The target is a STAS/SEC14 domain-containing protein from Hymenobacter.

Target sequence: MMLRDIPTILMQYDAAAALVRAAWRRGCPLAEFVPSLTRLVAFSCRHPVRYWLMNIDQLPPMGPVEQAWIMESWFPAMAATSVQHLALVLPPDLHNHMVATAPIFNPPTAMTFELHFFPDDATAFDWLLEHDPRRRELWQEWEAELARLHRDAPDCADAYG

Starting binder sequence: NPQEEILFYVLKNSDDKELIKEAIFEASKGVINKTAIYYFEYLLREYFSDEETDEMVEELLEEFEKRN

Predicted structure:
Amino acid sequence: MMLRDIPTILMQYDAAAALVRAAWRRGCPLAEFVPSLTRLVAFSCRHPVRYWLMNIDQLPPMGPVEQAWIMESWFPAMAATSVQHLALVLPPDLHNHMVATAPIFNPPTAMTFELHFFPDDATAFDWLLEHDPRRRELWQEWEAELARLHRDAPDCADAYG
Amino acid sequence: NPQEEILFYVLKNSDDKELIKEAIFEASKGVINKTAIYYFEYLLREYFSDEETDEMVEELLEEFEKRN
């Protein structure tokens, strides 16, 4: 199911696969990062989620505020979810590699999930759903939503961009 | 940490896969969790074959387990 509650994030949830798949939308402002991810984590606490995929390829360069929030709030909050495997799709930008990986080198809490890193959604999706019979259907649902957004809403609204 | 900073300096300034490998193996000596090794795997796969990367990652994990 494609969810549209968080306008800065393209979001898919499937209860049978226990999957959340999220991608930061192109042109959405950094100021919305903390509020948006807070809502995404809250969703992940209220629903059965085993697999969590986050693509930050389109995320603007993060600053000290975002880094502190990741260390102090996001990482502990993910421990309260049922997430077992987390796939992070990294941008080509080395600055956001440094910000995203800082918790790994100095973790604020014990890791409750297995975290791996990928260059694209396809490799991340394969790692999470290798043996899931819904894999192709879920991939096609996401691709259809991307096509719809390219036609109807290619960029974040001005309030977000 | 100094080893992480050196690795990112090398990544920013070089495409030399042997230098990057050396920087990764040096950074791995200070690692306190396996997740950092999975990040090093991601970096290595850009420069080395899957077979070469799998062998290096196995070595990194073995050395990690010895220390921890």

All structures and binding effects described here are computed, not measured.

## Mutant 1: T35->F

Binder T35, in helix 3, packs against target I104, M111, L115 and F117. With T35->F, predicted affinity is essentially unchanged. The ring trades target F117 for E114, while binder V31 reaches target F105 and binder K34 forms a salt bridge with target E114. These shifts may offset one another, and the starting design is retained.

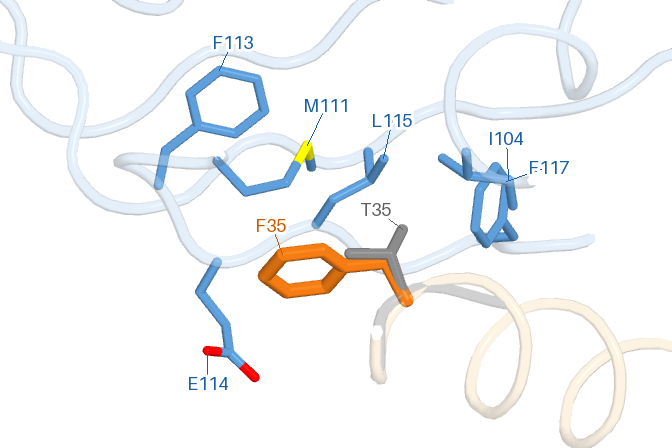
T35->F near target I104, M111, L115 and F117, with the old side chain gray, the new one orange and target residues blue. Each close-up shows one of several predicted models, with close polar atoms joined by dashes; the discussion ignores those that don't recur across predictions.

## Mutant 2: L11->V/A36->M

Binder L11, in helix 1, touches target L94, and binder A36, in helix 3, touches target F105. L11->V/A36->M makes little predicted difference and is not kept. M36 still meets F105, but the shorter V11 loses L94. Binder Y38 gains a hydrogen bond to target E114, while binder E4, I32 and N33 lose their contacts. The interface appears to rearrange without net benefit.

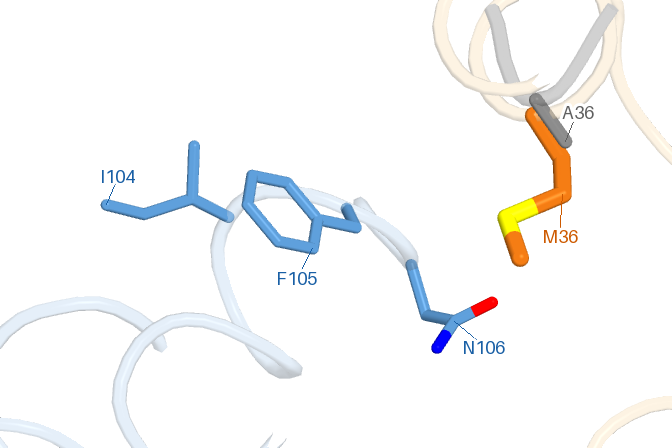
A36->M beside target I104, F105 and N106.

## Mutant 3: F8->Y/Y42->L

Binder F8, in helix 1, rests on target M98, and binder Y42, in helix 3, lies against target L90, H97, F117, F118 and P119. F8->Y/Y42->L brings a large predicted loss, with no reliable binding mode. Leucine may cover Y42's broad patch poorly, although this pair cannot separate the two effects.

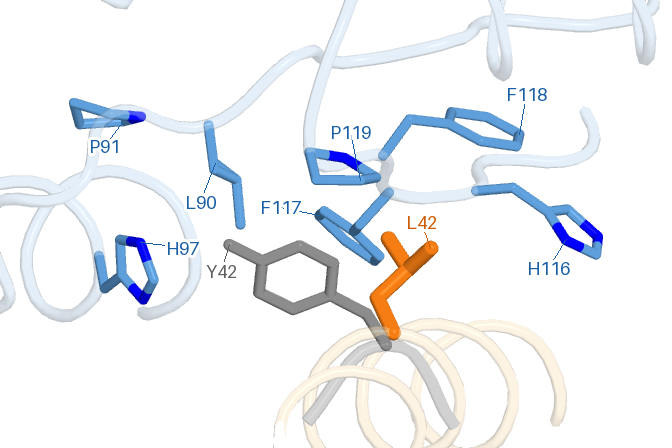
Y42->L, overlaid on the earlier design's pose, near target L90, H97, F117 and P119.

## Mutant 4: E4->F/Y39->R

Binder E4, in helix 1, touches target F105. Binder Y39, in helix 3, packs against target L90, T101 and F117 and hydrogen-bonds to target H97. The E4->F/Y39->R mutant is a far poorer predicted binder and cannot be placed with confidence. One plausible cause is arginine's charge in largely nonpolar surroundings.

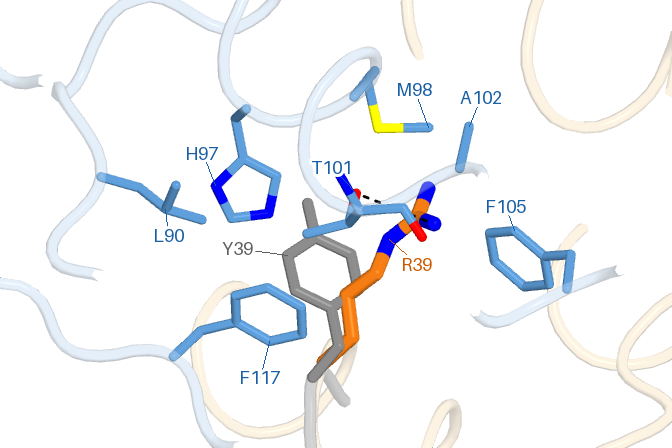
Y39->R among target L90, H97, T101 and F117.

## Mutant 5: N1->I/E46->Q

Binder N1 only grazes target F105 and N106, and binder E46, in helix 3, has no lasting target contact. With N1->I/E46->Q, the modelled interface improves, making this the best design so far. Neither new residue touches the target consistently, so the contacts do not explain the gain.

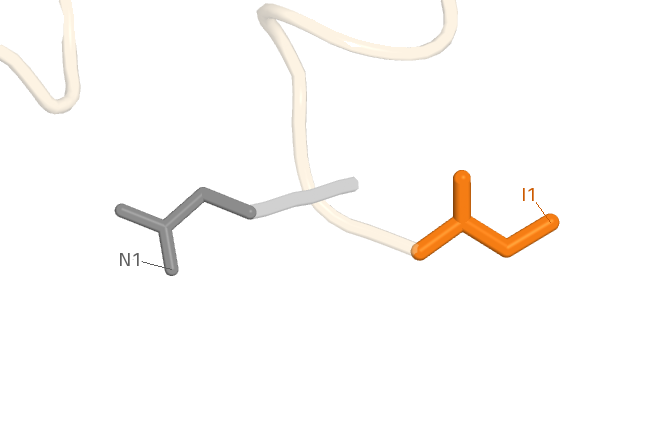
N1->I, with the old binder overlaid on the new pose and no target residue close enough to draw.

## Mutant 6: F8->M/Y42->H

F8->M/Y42->H replaces the binder rings lying on target M98 and on the patch from target L90 to P119. Predicted affinity falls sharply. M8 keeps M98, and H42 keeps L90, F117, F118 and P119 but loses target H97. Binder K12 also leaves target L94. The smaller, more polar histidine may fill the site less well, though M8 could contribute.

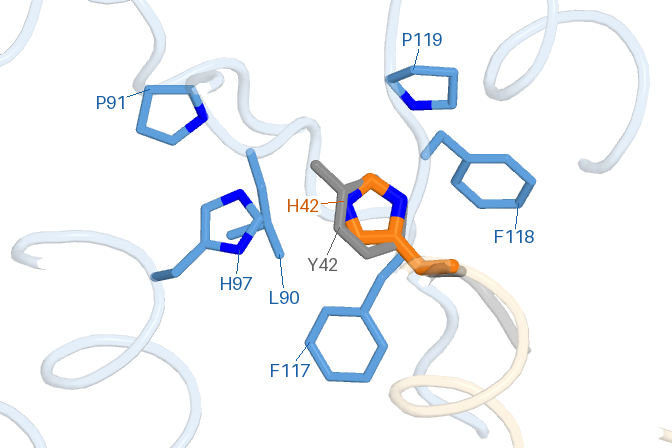
Y42->H near target L90, H97, F117 and P119.

## Mutant 7: K12->S/Y39->D

Binder K12, in helix 1, lies on target L94. In the best design so far, binder Y39 touches target I104 and F105 as well as its earlier partners. K12->S/Y39->D is predicted to bind much more weakly, and no dependable pose emerges. Aspartate probably leaves the ring's space unfilled while bringing a charge that is costly to bury.

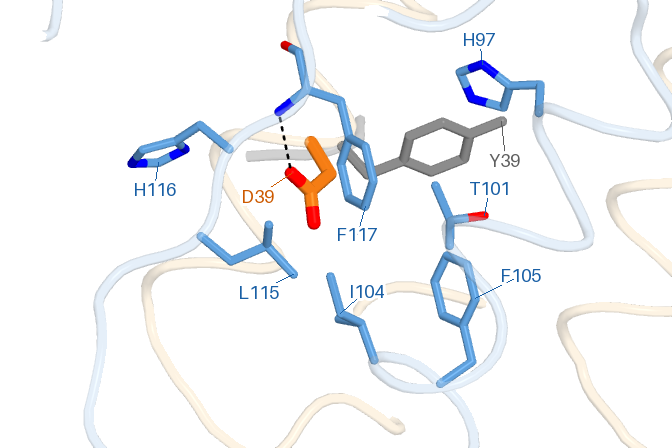
Y39->D near target H97, T101, I104, F105 and F117.

## Mutant 8: F40->I

Binder F40, in helix 3, packs against target F105. The single substitution F40->I causes a large predicted loss. I40 makes no persistent target contact, and binder K12 slips off target L94. Hydrophobicity alone seems insufficient here: the shorter, branched side chain probably cannot reach F105 as a ring does.

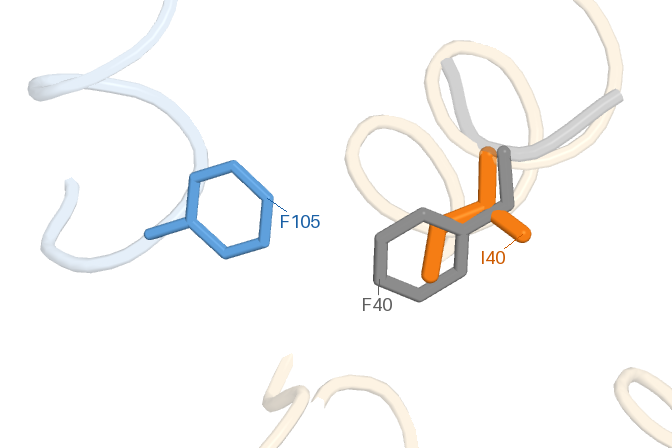
F40->I beside target F105.

## Mutant 9: A36->L/Y39->N

Binder A36 sits against target F105, a helical turn from binder Y39 and its hydrogen bond to target H97. With A36->L/Y39->N, the modelled interface deteriorates severely, leaving the binder's position uncertain. Position 36 accepted methionine in mutant 2, so suspicion falls mainly on asparagine, which is neutral but lacks tyrosine's broad packing surface.

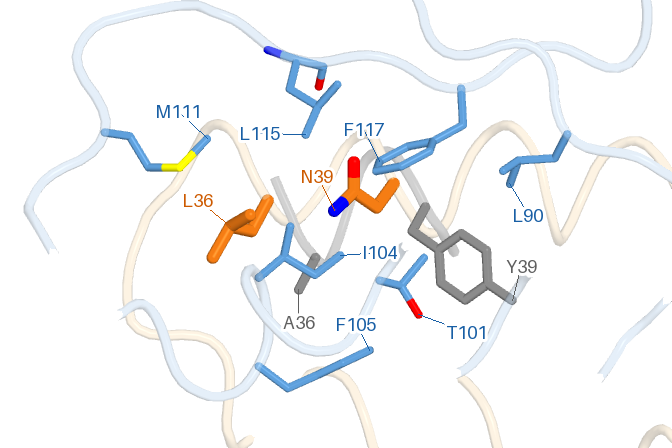
A36->L/Y39->N, overlaid on the earlier design's pose, near target T101, I104, F105 and F117.

## Mutant 10: A27->V

Binder A27, in helix 2, has no regular contact with the target. A27->V raises predicted affinity and joins N1->I/E46->Q in the best design so far. V27 makes no regular target contact either, and binder K12 loses target L94. Valine might improve packing within the binder, but the interface contacts offer no explanation.

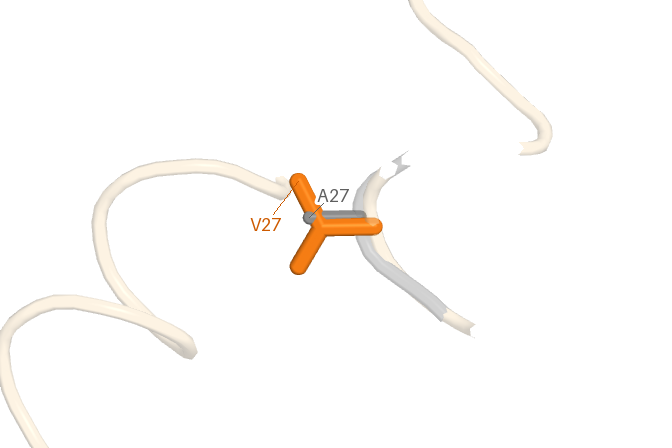
A27->V, with no target residue near enough to be shown.

## Mutant 11: E4->F/I32->V

Binder E4 now touches target F105 and hydrogen-bonds to target N106, while binder loop residue I32 touches target P107. E4->F/I32->V is predicted to bind more weakly and is set aside. F4 keeps F105 without the hydrogen bond, and V32 loses P107. Binder F8, L11 and T35 lose target H97, L94 and M111, respectively, suggesting that the fit loosens beyond the substituted sites.

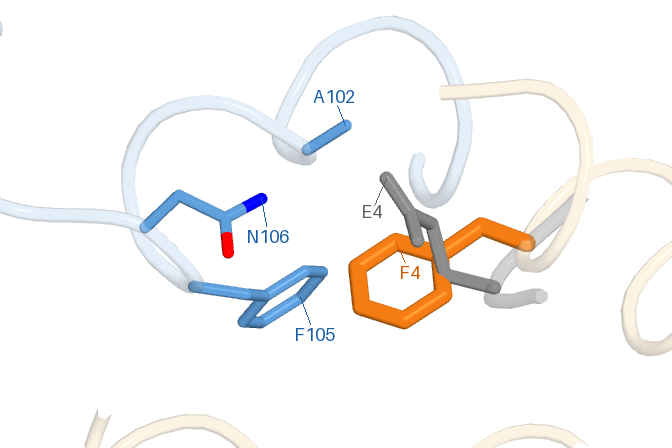
E4->F near target A102, F105 and N106.

## Mutant 12: F8->W/T35->I

Binder F8 lies on target H97 and M98, and binder T35 on target I104, M111, L115 and F117. F8->W/T35->I gives a poorer predicted binder. I35 keeps threonine's partners, W8 exchanges H97 for target F105, and binder K12 regains target L94. The bulkier side chains may fit less comfortably, but the contacts reveal no clear cause.

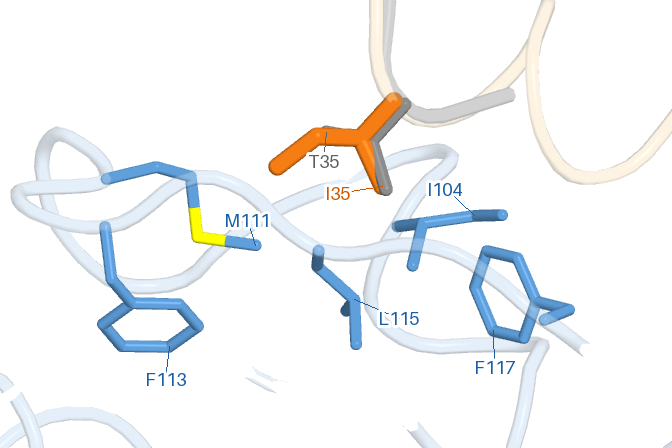
T35->I among target I104, M111, L115 and F117.

## Mutant 13: Y42->A

Y42->A trims to a methyl group the binder side chain that covers target L90, H97, F117, F118 and P119. Predicted affinity drops steeply, and the complex has no trustworthy pose. This substitution isolates the importance of Y42. Together with the leucine and histidine mutants, it suggests that the patch needs a large aromatic surface.

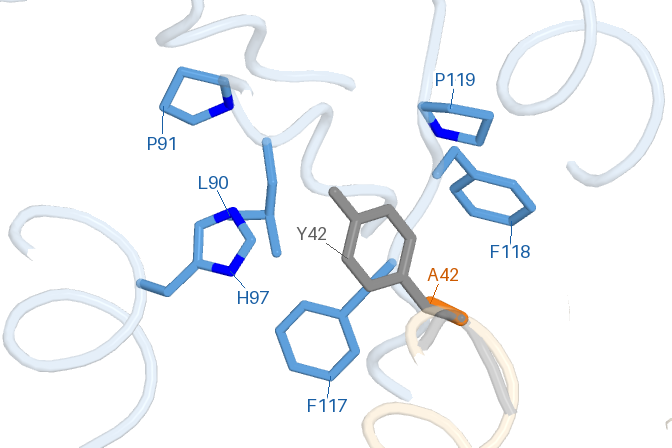
Y42->A, overlaid on the earlier design's pose, near target L90, H97, F117, F118 and P119.

## Mutant 14: I32->Q/N33->A

In the binder loop before helix 3, I32 touches target P107 and N33 hydrogen-bonds to the backbone of target I104. I32->Q/N33->A produces a large predicted loss, without a credible binding mode. Both contacts disappeared harmlessly in mutant 2, so the cause may instead involve the loop's shape or the start of the helix, which asparagine often stabilizes.

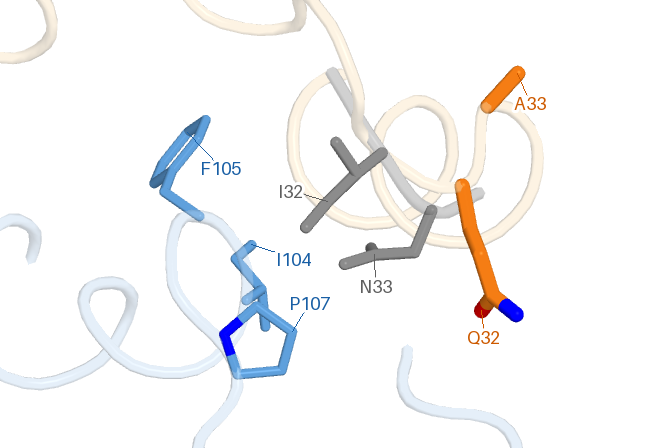
I32->Q/N33->A, overlaid on the earlier design's pose, near target I104, F105 and P107.

## Mutant 15: E4->V/F8->Y

Binder E4 contacts target F105 and N106, and binder F8 contacts target H97 and M98. E4->V/F8->Y is predicted to bind more tightly and becomes the best design so far. V4 keeps F105. Y8 packs against target M98 and A102 and hydrogen-bonds to target T101 and the A102 backbone. Binder K12 regains target L94, while binder L11 and I32 lose their contacts.

Tyrosine's hydroxyl may supply polar anchoring while the ring preserves packing, although V4 could share the credit. The result also points toward Y42->L as the main liability in mutant 3, which carried Y8 too.

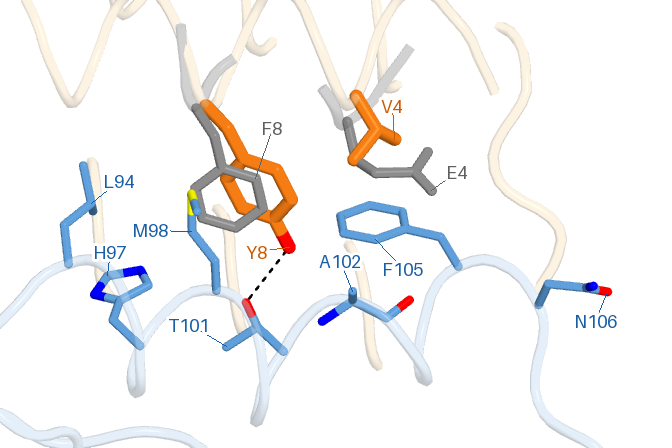
E4->V/F8->Y near target M98, T101, A102 and F105.

## Mutant 16: V4->F/Y8->K

V4->F/Y8->K alters the binder's contact with target F105 and its hydrogen-bonded ring at target M98, T101 and A102. The modelled interface deteriorates, so V4 and Y8 stay. F4 spreads over M98, A102 and F105, and binder I1 and L11 reach target N106 and M98, respectively. K8, however, retains only M98. The added packing apparently cannot make up for the lost ring and hydrogen bonds.

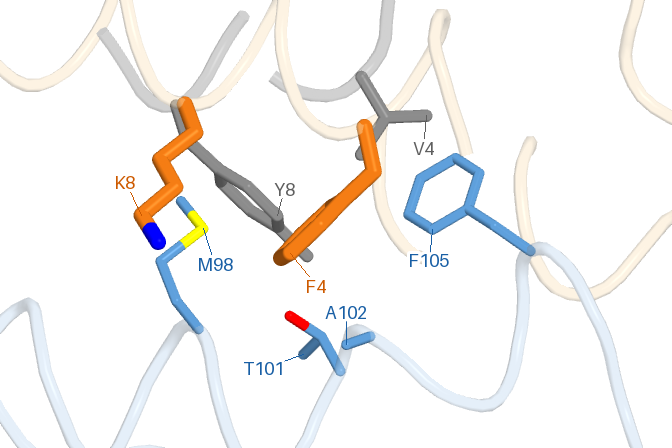
V4->F/Y8->K near target M98, T101, A102 and F105.

## Mutant 17: A36->E/Y39->E

Binder A36 touches target F105, and binder Y39 packs against target L90, H97, T101, I104, F105 and F117, still hydrogen-bonding to H97. A36->E/Y39->E is a much poorer predicted binder, with no convincing placement on the target. The likely reason is that neighboring negative charges would have to shed water against a mostly hydrophobic surface.

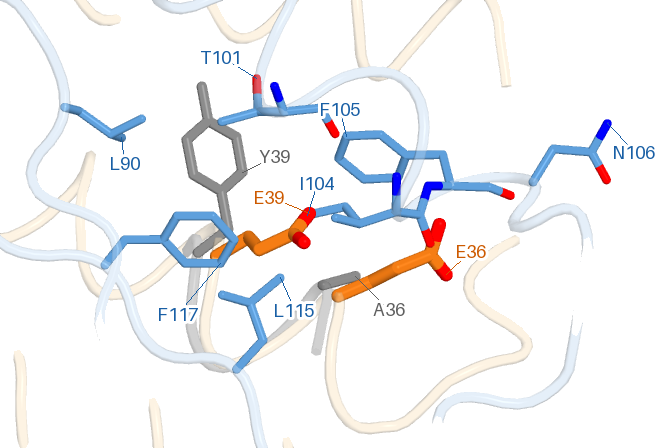
A36->E/Y39->E, overlaid on the earlier design's pose, near target T101, I104, F105 and F117.

## What the target favors

The best design overall is mutant 15, carrying N1->I/E4->V/F8->Y/A27->V/E46->Q. It is a far better predicted binder than the starting design, and its interface is modelled with confidence.

Final binder sequence: IPQVEILYYVLKNSDDKELIKEAIFEVSKGVINKTAIYYFEYLLRQYFSDEETDEMVEELLEEFEKRN

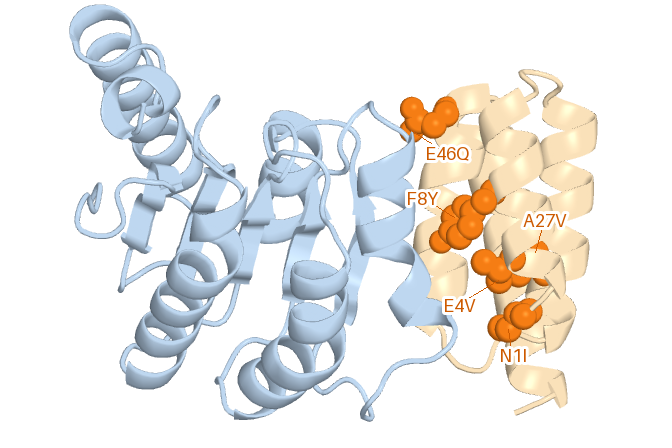
The final complex, with the target pale blue, the binder pale orange and side chains that differ from the start as orange spheres.

The predictions favor an aromatic face on binder helix 3. Y42 covers target L90 and F117 through P119, and F40 meets target F105; a single substitution at either position causes a large predicted loss. Binder Y39 combines broad packing with a hydrogen bond to target H97. Every mutant that replaces it with a charged or small polar residue fares much worse, though each carries a second substitution.

Target F105 appears to suit nonpolar neighbors: in the final model it is surrounded by binder I1, V4, V27, V31, A36, Y39 and F40. In binder helix 1, the favored pairing is valine at position 4 and tyrosine at position 8, whose hydrogen bonds reach target T101 and A102. Phenylalanine at position 4 appears only in poorer predicted binders, always alongside another change.

Larger side chains at binder positions 35 and 36 bring no predicted gain in the mutants tried, and the I32 and N33 loop pair is best left intact. Above all, the predictions favor keeping the rings at binder positions 39, 40 and 42 and avoiding charge on the face they present to the target.